# Mutating a minibinder against bacterial adenylate kinase

The target was a bacterial adenylate kinase, the enzyme that transfers phosphate between adenine nucleotides.

Target sequence: MNILMFGPNGSGKGTQGSLIKGKYNLAHIESGGIFREHIGQGTELGKKAKEYIDRGDLVPDDVTIPMVLETLKDKGKDGWLLDGFPRNMVQAQKLWEALQEAGMKLDYVVEILLPRETAKNRIMGRRLCVNDPNHPNNIFIDAIKPNGDKCRVCGGDLKSRADDQDEGAINKRHDIYYDTTTGTLAAAYFYKDLAAKGQTKYIELNGEGSIDSIKQTLLNQLP

Starting sequence of the 92-residue binder: MPDFTAVLDFLDQVFEEMEIDDEPFRELRRILRELARAWEEGDEDRVDELLERAREILRRLEGSSGAERPAVRFIRILADLFLRAVERVRRQ

Predicted complex (target, then binder):
Amino acid sequence: MNILMFGPNGSGKGTQGSLIKGKYNLAHIESGGIFREHIGQGTELGKKAKEYIDRGDLVPDDVTIPMVLETLKDKGKDGWLLDGFPRNMVQAQKLWEALQEAGMKLDYVVEILLPRETAKNRIMGRRLCVNDPNHPNNIFIDAIKPNGDKCRVCGGDLKSRADDQDEGAINKRHDIYYDTTTGTLAAAYFYKDLAAKGQTKYIELNGEGSIDSIKQTLLNQLP
Amino acid sequence: MPDFTAVLDFLDQVFEEMEIDDEPFRELRRILRELARAWEEGDEDRVDELLERAREILRRLEGSSGAERPAVRFIRILADLFLRAVERVRRQ
């Protein structure tokens, strides 16, 4: 079973990905892991990618798409979950062509729908418990809202990460994700159109729901 | 002609997906974002300062107890490749 995941930063995509991976024993393949494999291990494609980066150039799709395909074939023999790629419409089209040429099915495409302002708030609302970073606290999520200025779990002090407060960086990433013409949502809609033609199955999840409601909706649509 | 802003945006996205929370790594990411802005603005003195700070952080990451973690090693490789590219262009 081969699955493609879409969701903005702040959507809980990682949580749902981990759940699907565990239930269906899928290889969870992230874009960062693909580059780490090829560049870090010195594959022929990794060497090509390093040459572009060394010149200060972006790695072209003619290198990136084969890297993705090789990783899917190598690590995803018994099924895969691809996360963080494609990031734009052109990559989505090229990935689909490469999957068809390789004889790989795309069984499901999962999109976590979340309004942009909600996604931004969820990132900026994160608070870290000084006693345990696994204690969940978020000032914009009622179910895990802090107890005043203190951790909801243990009463310890809270702090925010500087990266979660960088609105410029968050906006820049969301500009790419929410772009319905050429960006990441345009990529998702390319696959949604394929699903309307019966070439894959498209699952929409309400990202504003609870973790359990999103999980249940997702599991009801998978075998 | 190099598009360092676009390359830095790509690198920052890859690094974020790896979810490494070590403070030296998080500071490196902030410095690389500042470097992209300084480069775009043409602020050559600030670019030079940020290059030096990034190099110092990479040296500290190499000496840390987590230096051989595959993810940390990969981040150091990518950052070093990018910094060399910037330094090379500035010499031209």

The target's site included hydrophobic residues (F35, I39, I53, L58), basic ones (R36, R87, R161, K172, R173) and acidic ones (D54, D163). The binder faced it with helices 1, 2 and 4. All structures and binding effects were computed, not measured.

## 1. R26K

Binder R26, in helix 2, formed a salt bridge with target D163 while lying against the like-charged R161. R26K appeared to have no effect on predicted binding, so the starting design remained the running best. The lysine made no lasting contact, suggesting that the arginine's attraction and repulsion had added up to little.

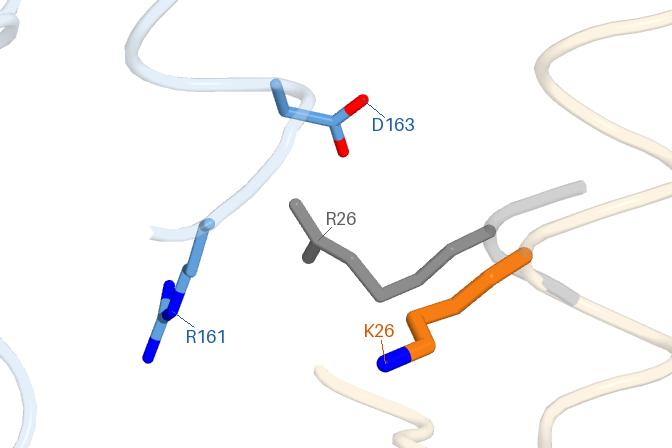
R26K near target R161 and D163, with the old side chain gray, the new one orange and target residues blue. Only one of the repeated predictions is pictured each time, with dashes for its possible hydrogen bonds; the text counts only contacts that most of the models share.

## 2. D9Q

Binder D9, in helix 1, paired with target K172. When D9Q was tried, modelled binding held steady, and the mutation was not kept. Glutamine rested against target I176, perhaps offsetting the lost salt bridge.

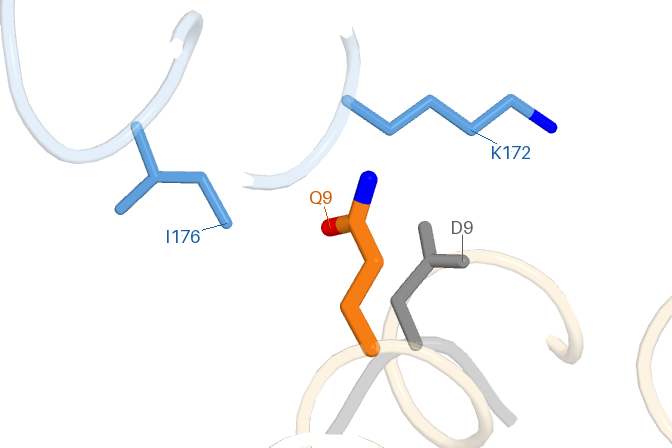
D9Q with target K172 and I176.

## 3. R29D and L78G

Binder R29, in helix 2, sat near the like-charged target R173, and L78, in helix 4, touched target I39. The mutant's predicted hold was far weaker, and it was discarded. No reliable pose emerged. Glycine may have destabilized helix 4, but the mutations' effects could not be separated.

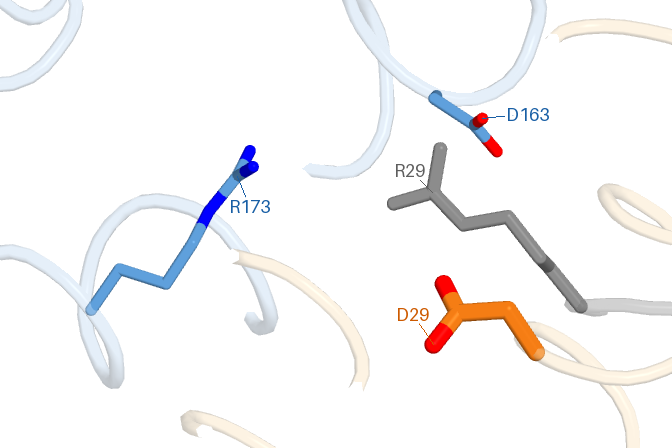
R29D with target D163 and R173.

## 4. T5D and F10W

In helix 1, binder T5 grazed target K172, and F10 lay against target F35. Predicted affinity increased, making this mutant the running best. D5 formed a salt bridge with K172, while W10 reached target F35, I53, L58 and V59. Charge pairing and fuller coverage of the hydrophobic patch were both plausible contributors.

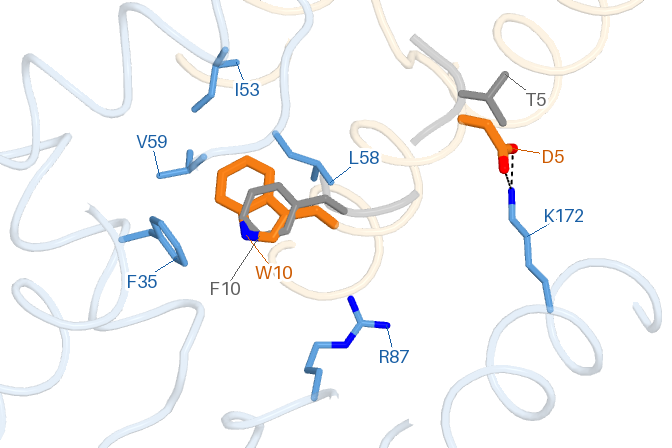
F10W and T5D with target F35, I53, L58, V59, R87 and K172.

## 5. V7I

Binder V7, in helix 1, touched target D57 and L58. V7I brought neither gain nor loss in predicted binding, so valine stayed. Isoleucine also reached target G56, but binder F4 lost its contact there, possibly an even exchange.

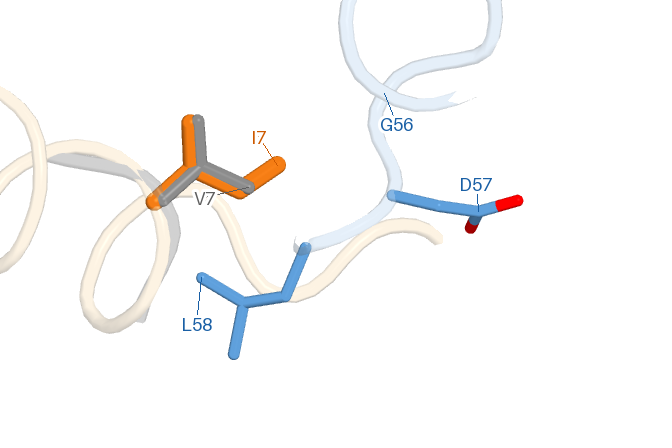
V7I with target G56, D57 and L58.

## 6. E16Q and E19G

Binder E16, in helix 1, only brushed target R173, and E19, in the following loop, had no stable contact. The pair appeared to impair predicted binding severely and was dropped. The model found no convincing pose. Those sparse contacts did not explain the loss, though reduced negative charge or a looser loop might have mattered.

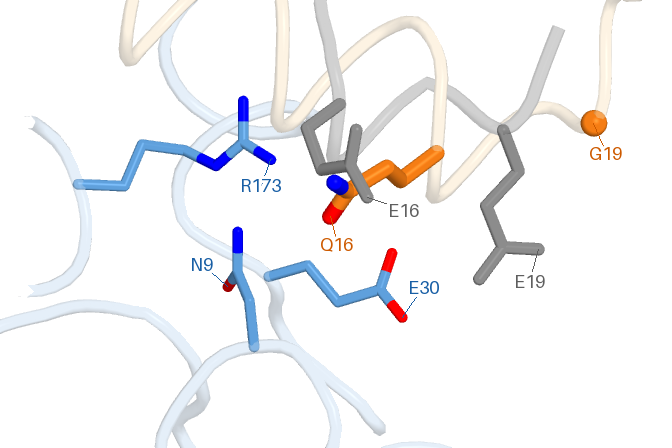
E16Q and E19G with target N9, E30 and R173.

## 7. W10V, M18D and D21W

Binder W10 covered the hydrophobic patch, M18 in helix 1 touched target G32 and R36, and loop residue D21 paired with target R161. With all three mutated, modelled binding fell sharply, and the running best stood. V10 retained only F35, and W21 found no steady partner. D18 gained a salt bridge with R36, apparently too little to compensate.

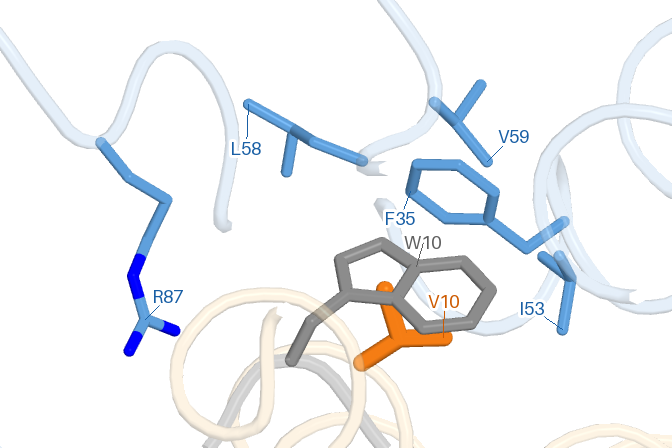
W10V with target F35, I53, L58, V59 and R87.

## 8. F4L, W10P and R26L

Binder F4, in helix 1, touched target G56, W10 lay on the hydrophobic patch, and R26 leaned on target R161. This mutant's computed hold was much weaker, and it was set aside. It had no dependable pose. Proline was the natural suspect, since it removes the ring and disrupts helices, but it was not tested alone.

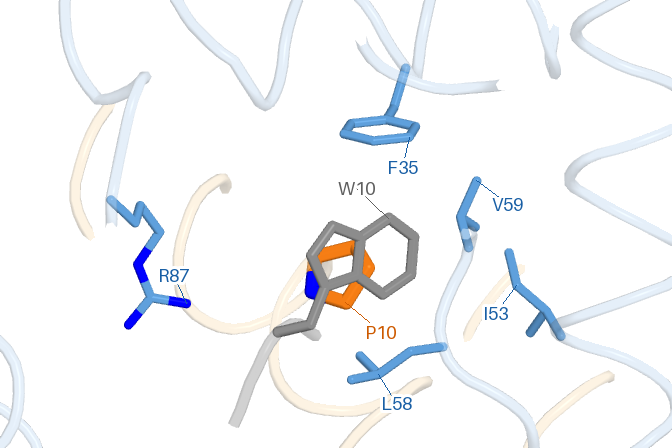
W10P, laid onto the earlier design's pose, with target F35, I53, L58, V59 and R87.

## 9. L81A

Binder L81, in helix 4, contacted target K50, I53 and D54. Predicted affinity rose with L81A, which became the running best. Alanine touched only I53, while binder I77 reached target K50 and binder R37 paired with target D166. The smaller side chain probably let the binder settle differently, despite some lost helix 1 contacts.

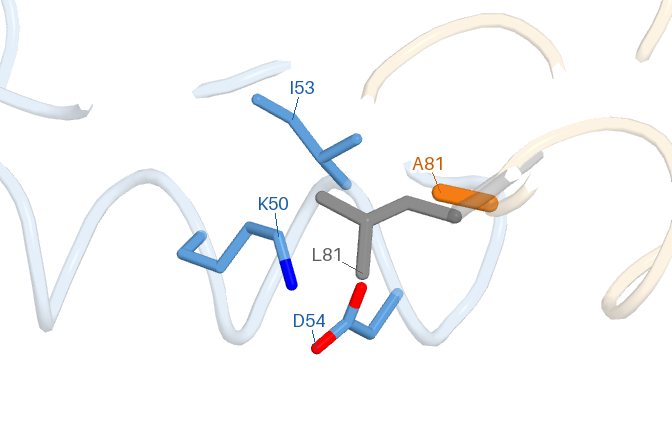
L81A with target K50, I53 and D54.

## 10. R30Y and P70W

Binder R30, in helix 2, grazed target A162 and D163, and P70, in helix 4, grazed target R36. The mutant was rejected, with far poorer predicted binding. It could not be placed with confidence. Either bulky ring might have crowded the interface, but such light original contacts offered little explanation.

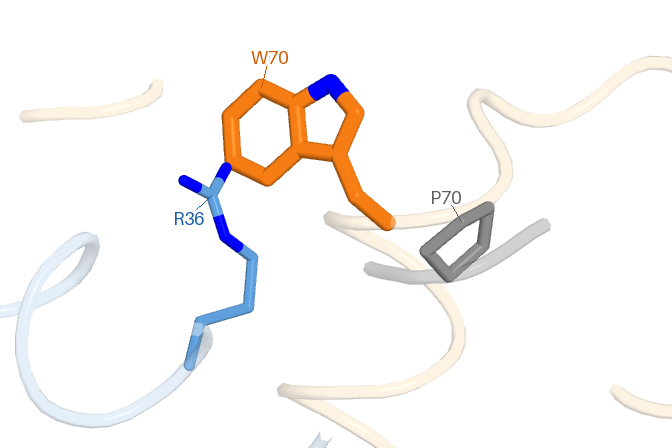
P70W with target R36.

## 11. D9Q

In the running best, binder D9 now made only glancing contact with target K172 and I176. Here D9Q appeared to impair predicted binding greatly and was not kept. Glutamine lay against both residues, while binder D12 lost its salt bridge to target R173. That loss may have contributed. The contrast with mutant 2 showed how much a mutation's effect could depend on its background.

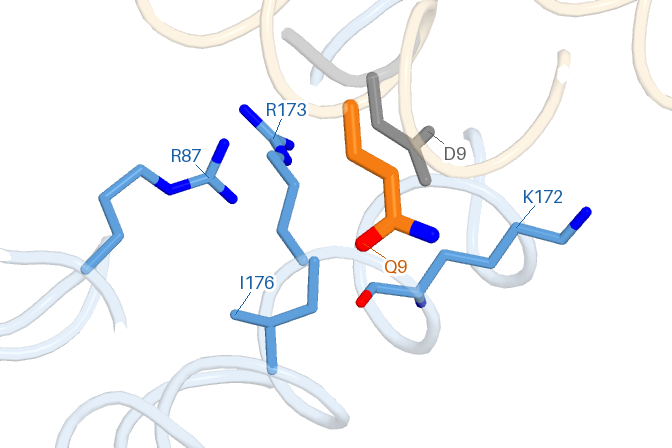
D9Q with target R87, K172, R173 and I176.

## 12. V14Y, A71D and I77Y

Binder V14, in helix 1, touched target G32. In helix 4, A71 skimmed target R36 and I77 touched target K50. Modelled binding rose, and all three mutations entered the running best. Y14 stayed on G32, D71 still only skimmed R36, and Y77 lay against target I53 and D54, hydrogen bonding to the latter. Tyrosine's ring and hydroxyl seemed suited to that mixed surface, though its share of the gain was unknown.

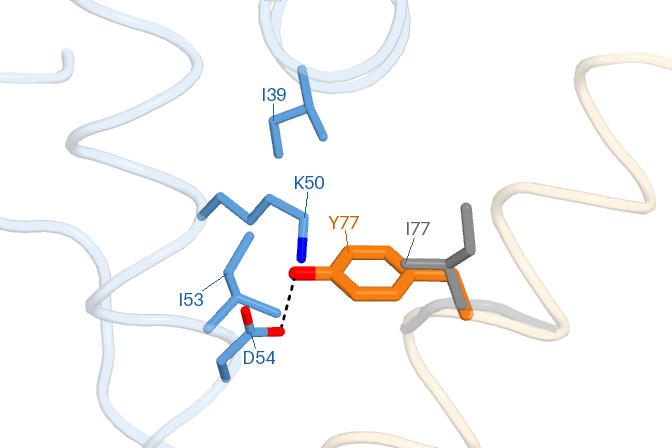
I77Y with target I39, K50, I53 and D54.

## 13. D9S, E16K and R84Y

Binder D9 now paired with target K172, and E16 paired with target R173 and hydrogen bonded to target N9. Binder R84, in helix 4, paired with target D54. The mutant's predicted hold was far weaker, so it was abandoned. No trustworthy pose remained, plausibly because each mutation removed a charge pair and K16 would face an arginine.

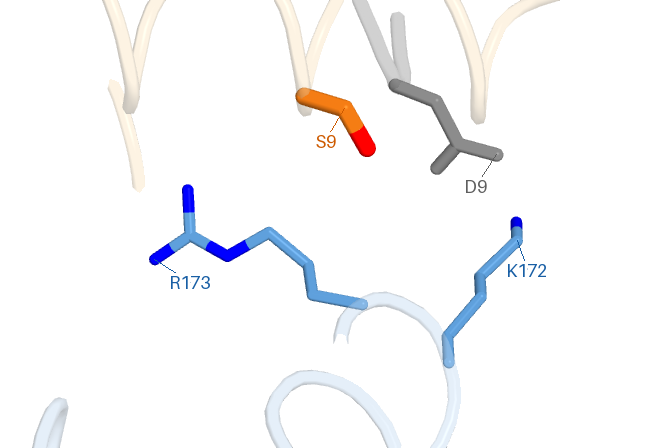
D9S, laid onto the earlier design's pose, with target K172 and R173.

## 14. A81L

Binder A81 touched target I53. Restoring leucine greatly decreased predicted affinity, so alanine stayed. L81 added contact with target D54, but binder W10 lost target L58 and binder D9 lost target K172. As mutant 9 had suggested, bulk here seemed to disturb how the whole binder sat.

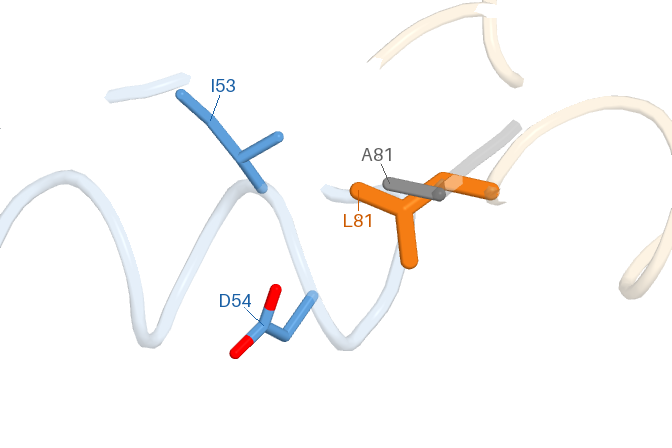
A81L with target I53 and D54.

## 15. F74L

Binder F74, in helix 4, lay across target F35, R36 and I39. F74L was passed over because it was predicted to bind worse. Leucine kept R36 and I39 but lost F35, suggesting that the aromatic ring's reach mattered.

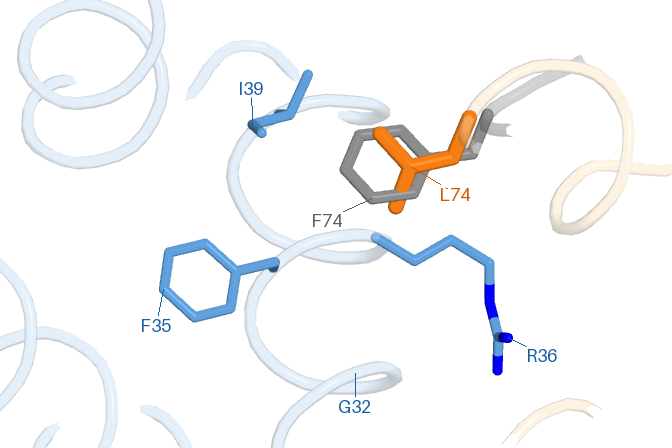
F74L with target G32, F35, R36 and I39.

## 16. D9Y and E17S

Binder D9 paired with target K172, while E17, in helix 1, hydrogen bonded to target S31 and the backbone of G32. The two mutations appeared to weaken predicted binding drastically and were discarded. Y9 touched target R87 and I176, and S17 touched target E30. These contacts probably could not replace the lost polar ones.

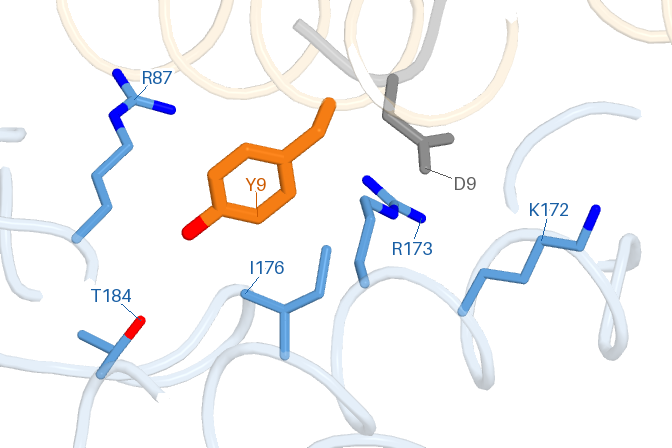
D9Y with target R87, K172, R173, I176 and T184.

## 17. R29D and R84M

Binder R29 still lay near target R173, and R84 paired with target D54. Modelled binding dropped with this pair, leaving the running best unchanged. D29 formed a salt bridge with R173, but M84 had no steady contact, and binder R33 lost its pairing with target D163. The losses apparently outweighed the relief of repulsion.

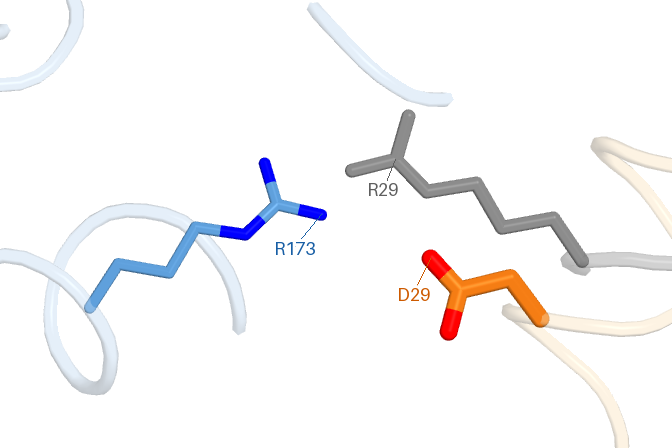
R29D with target R173.

## 18. D9Q and M18F

Binder D9 paired with target K172, and M18 now barely reached target R36. The mutant's predicted hold was stronger, and it became the running best. Q9 lay against target K172 and I176, F18 rested on target G32, and binder Y14 gained a hydrogen bond to target S31. A flat ring may suit the exposed backbone at glycine. D9Q alone had never helped, but the background had changed, so M18F could not take sole credit.

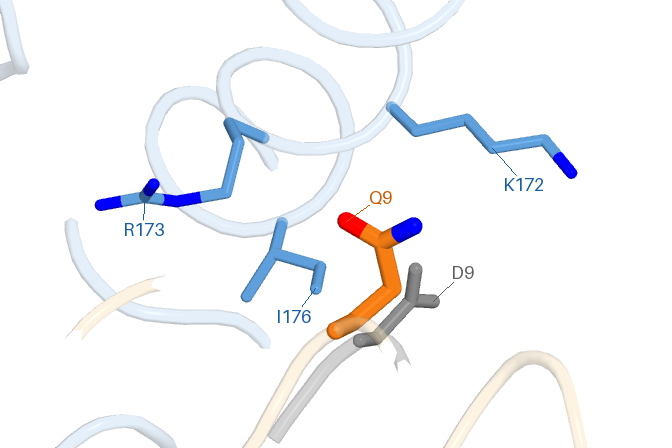
D9Q with target K172, R173 and I176.

## What the predictions favored

Mutant 18 was the best overall, with a confidently modelled interface and far better predicted binding than the start. It carried T5D, D9Q, F10W, V14Y, M18F, A71D, I77Y and L81A.

Final sequence: MPDFDAVLQWLDQYFEEFEIDDEPFRELRRILRELARAWEEGDEDRVDELLERAREILRRLEGSSGAERPDVRFIRYLADAFLRAVERVRRQ

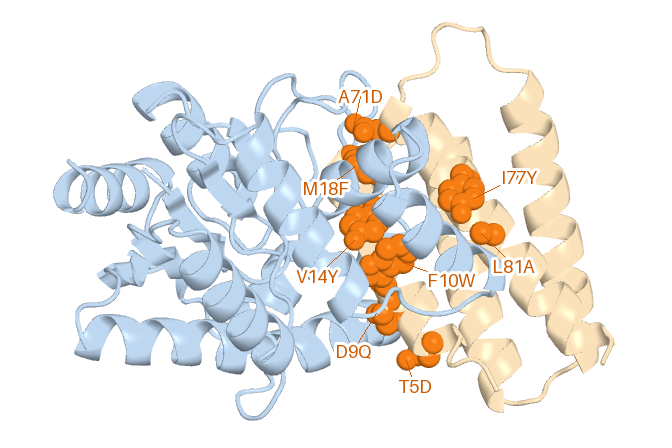
The final complex, with the target pale blue, the binder pale orange and side chains that differ from the start as orange spheres.

The predictions favored aromatic binder residues on the target's hydrophobic patch: W10 against F35, I53 and L58, and F74 against F35, R36 and I39. Beside them, binder position 81 did best small. Binder Y77 by target D54, and Y14 and F18 over target G32, belonged to improved combinations, although none was tested alone.

Around this core, the favored design matched charges. Binder D5 met target K172, binder D12 and E16 met target R173, and binder R84 met target D54. Binder E17 hydrogen bonded to the target backbone at G32 and G33. Position 9 depended on context, while conservative swaps at 7 and 26 changed little.

The predictions argued against leucine at binder positions 74 and 81. More tentatively, since these changes came in combinations, they disfavored shrinking W10, putting glycine or proline within the helices, and removing the charges at 16, 17 or 84. An added salt bridge did not ensure better predicted binding when other contacts were lost.